The target is the twitching motility protein PilI from Plasticicumulans, possibly a single domain of it.

Target sequence: MSAAVHPFDQLLDLAQRGAREFGRAHATQEHSGAAAALALRVGSRRLLFRLAEAGEIVPTPALTKVPGVQPWLLGIASLRGRIVSVVDLNVFFGGRRSVSSPRSRVIVVGSGETRYGLLVDEVIGMRPTPAGGRLESLPESGEGIESYLRGAFAIDGAAWLEFDVGRLLADPRFMSAAL

Starting binder sequence: NIKFTDEELKEIIEILEKAIDGEVEDVENYAFVYVYDEDDNPIRTFILLEHEGKSYYMIIDAVDKTIEIFRIN

The two are predicted to dock like this:
């Protein structure tokens, strides 16, 4: 407690401390009433991740190639002392290999010893999710990945796919990278 | 835009501190997503906080030293 510290400075300090204590400042599971999501782009697809399913966002790390694996497994990296398998989501969804870009980011997902880095083309930011506006059917951009989607929203004239990271992590195909 | 009083900000800060410290009995739902640069410096934090029927989200930019706080409901 410090009576001399401005609330703005306290929030900045808290965010820095939480980031240093990575893995402790996680989240409780949220099932309904989710009011905001992490907005991402993978190819032409606009995805919404629940914040509780992502813990950190980093630039693409240096990768160690692994022989005998599927083309969507780009390699492994050490992120702050933890081994992370880095997956190109565009390739996993059946698209082309992602082009290296300054906007590309890796979203770390999973917990404990099983962590993955999901390479995305862009982190757009955090977006409020509308109270209504859930689409009755999936848009064309959801073709081929329907099994990972909770649904979709129309936001400002664009379709956003509500992506379920848990379903991805539980998919035997995702878990079996060996050729 | 809704302005936050100093008392509301103080309450939010206390709740976030408890969440970061793992003292979660007073915090119903929260999520933190941390963005890092190439040198492992945290540069941005996204926060969702739900407490006593109110939902907040926050974007804390450590580079520009800006904070955006929104109450959703």
């Amino acid at each position: 407690m410090s009576a001399a510290v401005h609330p703005f400075d306290q929030l900045l300090d808290l965010a820095q401390r939480g980031a240093r204590e990575f893995g402790r400042a996680h989240a409780t599971q949220e099932h309904s009433g989710a009011a905001a999501a992490l907005a991402l782009r993978v190819g032409s697809r606009r995805l919404l991740f629940r914040l509780a399913e992502a813990g950190e966002i980093v630039p693409t790390p240096a990768l160690t190639k692994v022989p005998g694996v599927q083309p969507w497994l780009l390699g492994i990296a050490s992120l702050r002392g933890r081994i992370v398998s880095v997956v190109d989501l565009n390739v996993f969804f059946g698209g082309r290999r992602s082009v290296s870009s300054p906007r590309s980011r890796v979203i770390v997902v999973g917990s404990g010893e099983t962590r993955y880095g999901l390479l995305v083309d862009e982190v757009i930011g955090m977006r409020p999710t509308p109270a209504g506006g859930r689409l009755e059917s999936l848009p064309e951009s959801g073709e081929g990945i329907e099994s990972y989607l909770r649904g979709a929203f129309a936001i400002d004239g664009a379709a956003w796919l509500e992506f379920d990271v848990g379903r991805l992590l539980a998919d035997p195909r995702f878990m079996s990278a060996a050729l | 835009n809704i302005k936050f009083t100093d008392e509301e900000l103080k309450e939010i800060i206390e709740i976030l501190e408890k969440a970061i410290d793992g003292e979660v009995e007073d915090v119903e739902n929260y999520a933190f997503v941390y963005v890092y640069d190439e040198d492992d410096n945290p540069i941005r934090t996204f926060i969702l906080l739900e407490h006593e029927g109110k939902s907040y989200y926050m974007i804390i930019d450590a580079v520009d030293k800006t904070i955006e706080i929104f109450r959703i409901n």

Nothing here is measured in a laboratory: all structures and all effects on binding are computed predictions.

## Mutant 1

In the starting binder, our baseline, A31 and F32 of the first strand rest on target L51 and A25, respectively, while S55 grazes target A35. What does A31L+F32M+S55Y do?

Prediction: The mutant is inferior by the score. Binder L31 adds target A52 and Y55 settles against target A35, but M32 only brushes the target, and binder Y57 leaves target A36. The losses may outweigh the gains.

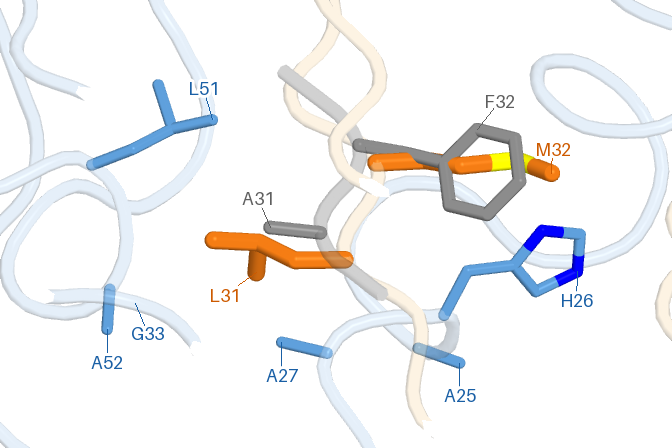
A31L and F32M near target A25, L51 and A52, with old side chains gray, new ones orange and target residues blue. Here and below, any dashes link polar atoms that lie close in one sampled model; the discussion ignores those that don't recur across predictions.

## Mutant 2

Binder N29 touches target E30, and binder I67 lies against the target's helical F8, L11 and L12. How does N29Y+I67V compare?

Prediction: The score is about level, and the baseline stays. The pose shifts: binder Y29 meets target A15, V67 has no lasting contact, and the binder's helix loses target P7 and Q10. New contacts with target L51 and M126 may compensate.

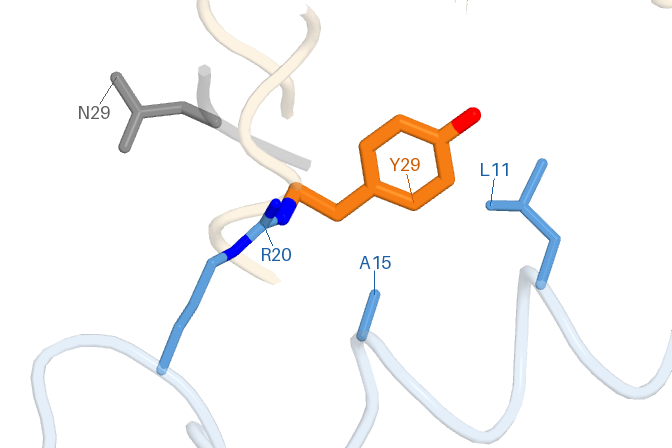
N29Y beside target L11, A15 and R20, with the old binder superimposed on the new pose.

## Mutant 3

On the binder's second strand, I47 skims target L51 and M126, and E50 skims target G33, A34 and A35. What follows from I47E+E50K?

Prediction: This mutant is far inferior by the score and cannot be placed reliably on the target. A charge at the formerly nonpolar position 47 could disrupt the fold or the interface, though the charge reversal at 50 may also matter.

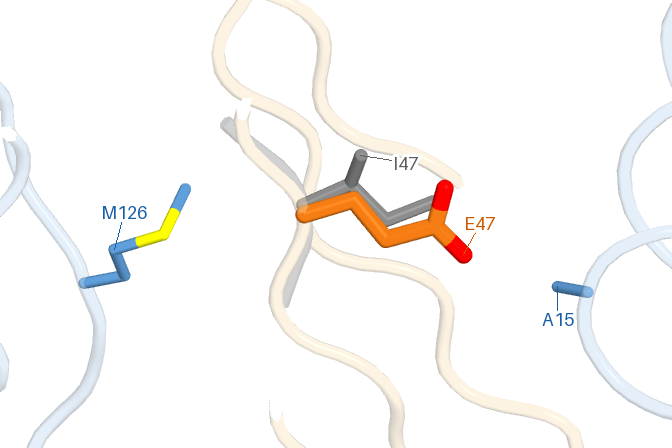
I47E with target A15 and M126.

## Mutant 4

Binder F32 leans on target A25, and binder K65 lightly touches target F8 and L12. What should we expect of F32Y+K65R?

Prediction: By the score, it is inferior. Binder R65 gains firmer contact with target F8 and a salt bridge to target D9, but Y32 makes only glancing contacts. Binder Y30 also loses its packing against target T28, and binder I67 loses target L12, so the salt bridge apparently cannot make up the deficit.

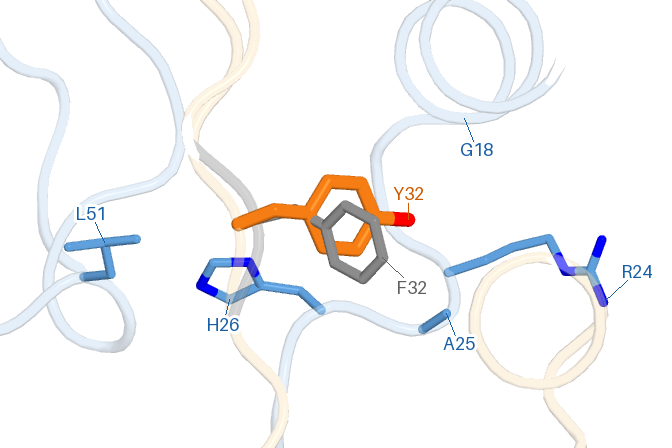
F32Y among target G18, R24, A25, H26 and L51.

## Mutant 5

Binder I47 and M58, on neighboring strands, both graze target M126, and I47 also grazes target L51. Where does I47T+M58W lead?

Prediction: It is far inferior by the score, with no dependable binding mode. Such light contacts explain little. These residues may support the binder's core, where polar threonine or bulky tryptophan could fit poorly.

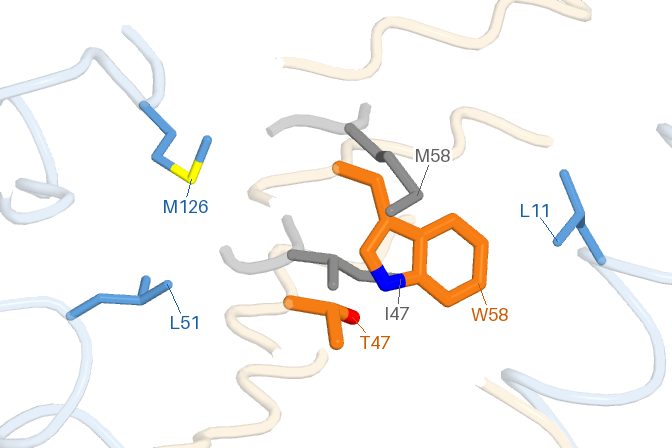
M58W and I47T with target L11, L51 and M126.

## Mutant 6

Binder A31 sits against target L51, while D37, in the loop after the first strand, just reaches target P59. What about A31L+D37A?

Prediction: The score marks it as far inferior, and its position on the target is uncertain. Mutant 1 keeps a defined interface with A31L, so suspicion falls on D37A, perhaps because the aspartate stabilizes the binder's turn.

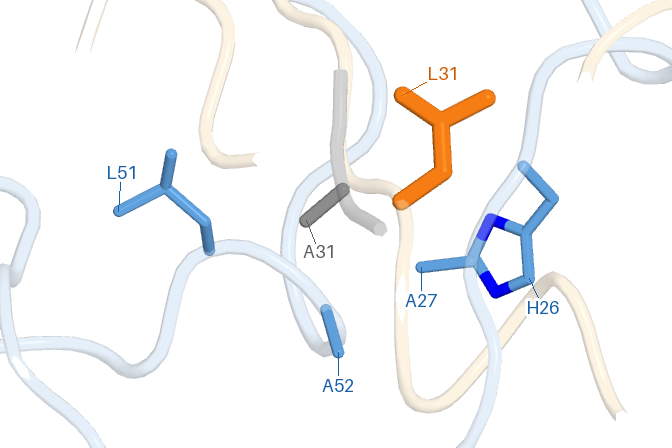
A31L near target H26, A27, L51 and A52.

## Mutant 7

Binder F32 contacts target A25, D40 brushes target R80, and I60 nestles against target L11, L12 and A15. How does F32W+D40N+I60T fare?

Prediction: The result is inferior by the score. Binder W32 moves to target L14, N40 still brushes R80, and T60 retains only a faint touch on target L11. Binder Y36 loses its hydrogen bond to the target's A19 backbone. Uncovering the nonpolar helix patch with a smaller, polar threonine is one plausible cost.

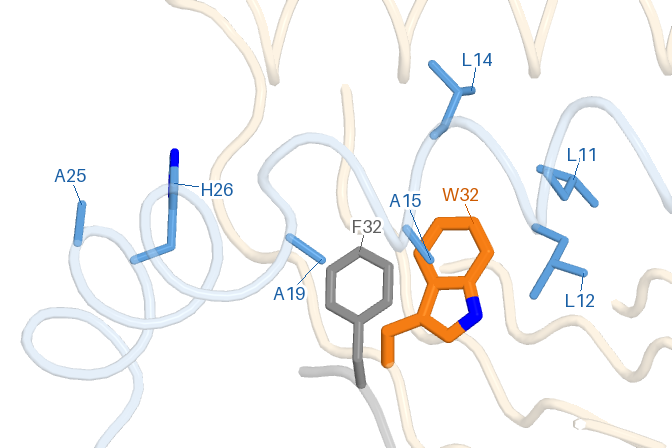
F32W with target L11, L12, L14, A15, A19, A25 and H26.

## Mutant 8

Binder L16, in the helix, has slight contact with target L11 and L14, as binder L48 has with target E30, A36 and L51. What is the effect of L16K+L48I?

Prediction: Far inferior by the score, this mutant yields no trustworthy complex. Lysine would bring charge beside two target leucines, a likely penalty, although the altered branching at 48 cannot be excluded.

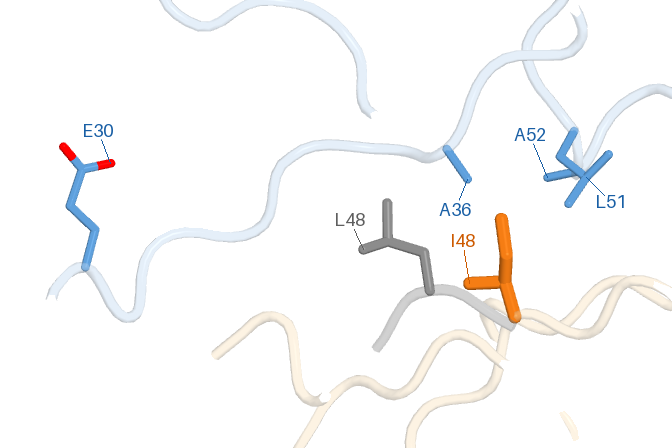
L48I near target E30, A36, L51 and A52.

## Mutant 9

On the binder's fourth strand, I67 covers target F8, L11 and L12, and I69 grazes target L11. What happens with I67F+I69M?

Prediction: No reliable arrangement emerges, and the mutant is far inferior by the score. Both substitutions are nonpolar, so shape may be the problem: a rigid ring and a longer chain replace compact, branched residues that suit a strand.

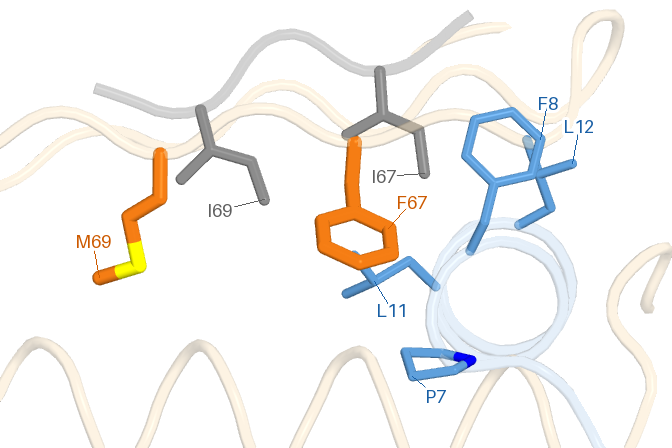
I67F and I69M facing target P7, F8, L11 and L12.

## Mutant 10

Binder D6 has no consistent target contact. Binder Y34 lies against target G18 and A19 while its backbone hydrogen-bonds to target G55 and I57. How does D6E+Y34T perform?

Prediction: It is superior by the score and becomes the baseline. Binder E6 stays off the interface, and T34 keeps target A19 and the backbone bond to I57. Binder Y30 trades packing against target T28 for a backbone bond with target H26, and binder A31 gains target A25. Small, strand-favoring threonine may let this edge settle, though its effect is not separated from D6E.

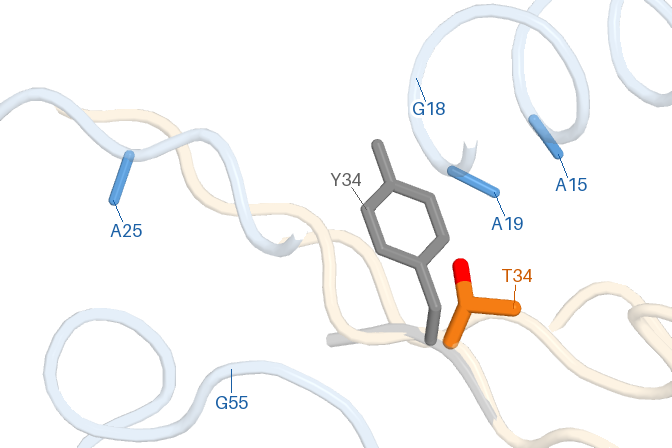
Y34T among target A15, G18, A19, A25 and G55.

## Mutant 11

Binder N29 now touches target A27, and Y30 lies along target R24, A25 and H26, with a backbone bond to the last. Binder F46 covers target L38, V123, G125 and M126. What does N29S+Y30L+F46L bring?

Prediction: The score rates it superior, so all three substitutions carry forward. Binder S29 hydrogen-bonds to the target's G33 backbone, L30 finds target F22, and L46 contacts target L51 and M126. Binder A31 shifts from target L51 to A52. Smaller side chains may fit the target's loop better, but no single one can be credited.

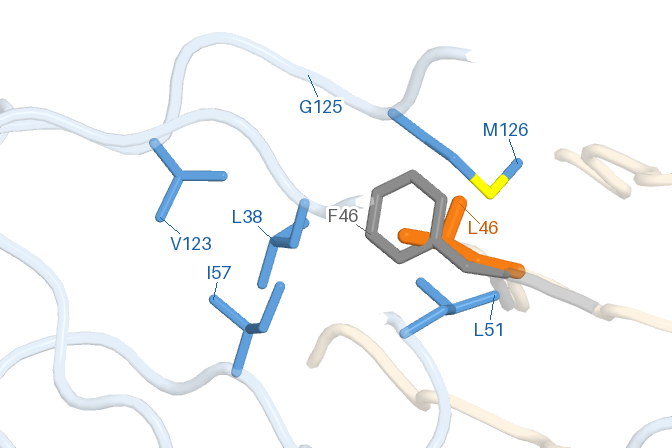
F46L with target L38, L51, I57, V123, G125 and M126.

## Mutant 12

Binder I13 meets target P7, Q10 and L11, L30 meets target F22, and A31 meets target A52. What comes of I13V+L30P+A31H?

Prediction: This combination is inferior by the score. Binder V13 exchanges target P7 for L14, P30 keeps F22, and H31 adds hydrogen bonds to the backbone of target L51 and A54. Binder L48, however, loses target G33 and A36. That loss, or proline's constraint on the strand, may offset the new bonds.

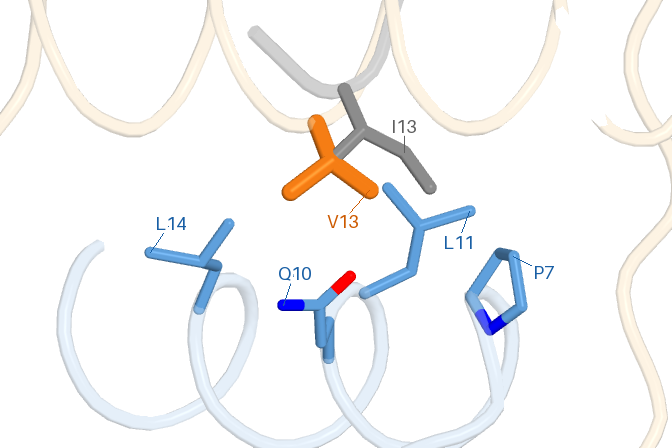
I13V beside target P7, Q10, L11 and L14.

## Mutant 13

Binder L46 rests on target L51 and M126, and binder Y57 runs along target M126, R127 and P128. How does L46F+Y57M measure up?

Prediction: Superior by the score, it takes over as the baseline. The restored binder F46 regains target L38 while holding L51 and M126, and M57 keeps the tyrosine's partners and adds target A36. Together, a broad ring and a flexible chain probably fill this nonpolar surface more completely.

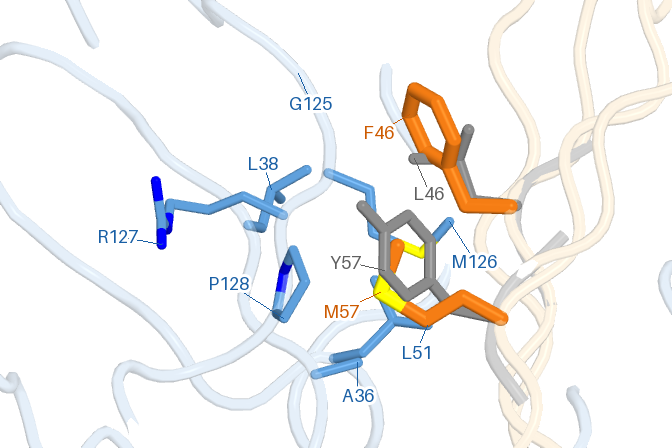
Y57M and L46F around target A36, L38, L51, M126 and P128.

## Mutant 14

Binder I13 still contacts target P7, Q10 and L11, and binder A31 contacts target A52. What does I13V+A31H do with leucine at position 30?

Prediction: By the score, the mutant is far inferior. Binder V13 keeps the same partners, and H31 again bonds to the backbone of target L51 and A54, while binder E28 loses its backbone pairing with target T28. These modest changes do not explain so large a drop.

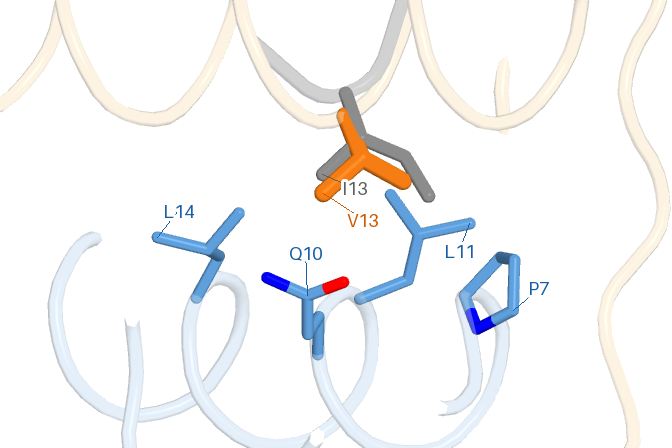
I13V with target P7, Q10, L11 and L14.

## Mutant 15

In this baseline, binder L30 only skims target R24 and A25, while binder I13 lies on target P7, Q10 and L11. What about I13V+L30I?

Prediction: It proves far inferior by the score, and its placement is unreliable. All three mutants containing I13V fall behind, perhaps because valine is shorter and less suited to a helix, but it is never tested alone.

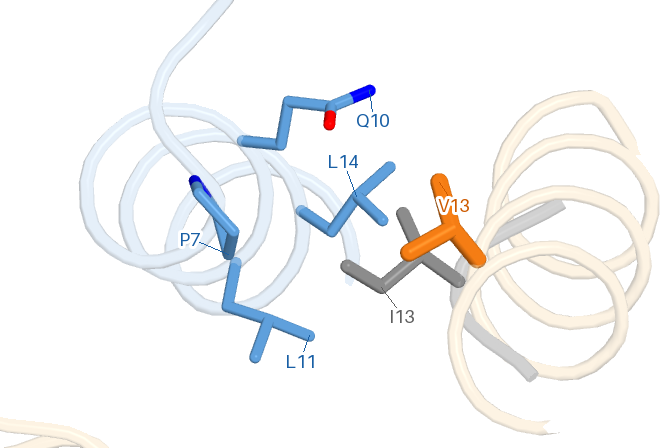
I13V facing target P7, Q10, L11 and L14.

## Mutant 16

Binder L9 touches target P7, and I72, near the binder's C terminus, touches target A35 and P128. How does L9W+I72L compare?

Prediction: The score places it as far inferior. Binder W9 adds target L11, but L72 keeps only P128. Binder E28 loses its backbone pairing with target T28, and binder L48 loses target G33. The bulky indole or the reshaped residue 72 may nudge the binder away from the target's loop.

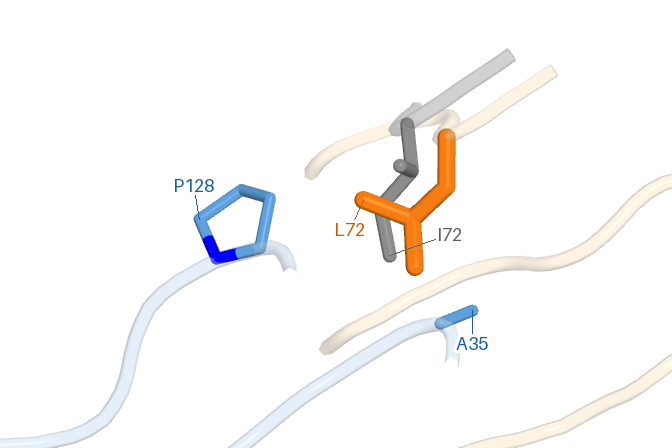
I72L next to target A35 and P128.

## What the predictions favor

The best design is mutant 13, which carries D6E+N29S+Y30L+Y34T+Y57M relative to the start. It is far superior to the starting binder by the score, and its interface is predicted with confidence.

Final binder sequence: NIKFTEEELKEIIEILEKAIDGEVEDVESLAFVTVYDEDDNPIRTFILLEHEGKSYMMIIDAVDKTIEIFRIN

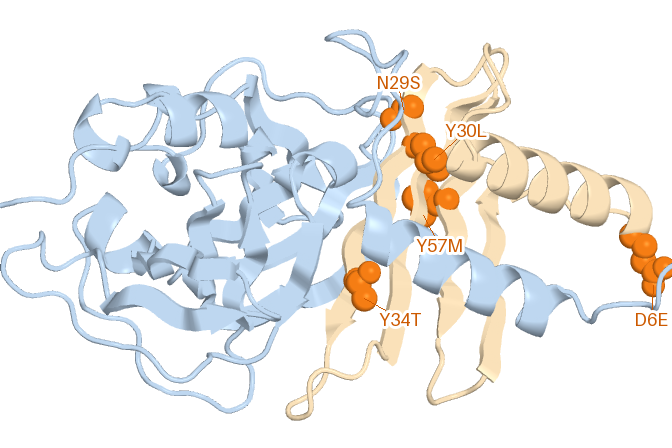
The whole final complex, with the target pale blue, the binder pale orange and side chains that differ from the start as orange spheres.

The predictions favor a binder strand that pairs with the target's G55 to V58 edge, through the backbones of binder T34 and Y36, with binder V33 and V35 against target I57. Compact side chains appear to suit binder positions 31 and 34.

Two nonpolar surfaces flank this pairing. The target helix, from P7 to A15, takes aliphatic residues: binder L9, I13, L16, I20, I60 and I67. The patch around target A36, L38, L51, M126 and P128 takes aromatic F46 and flexible M57, with binder L48 and I72 alongside. At the rim, binder D21 and D40 form salt bridges with target R17 and R80, and binder E28 pairs its backbone with target T28.

Since substitutions are always tested together, the cautions are inferences. The predictions disfavor polar or charged residues at binder positions 16, 47 and 60, added bulk at 9, 31, 58 and 67, valine at 13, and replacing F32 or D37. A new hydrogen bond or salt bridge does not ensure stronger predicted binding, and residues that hardly reach the target may still be holding the binder in shape.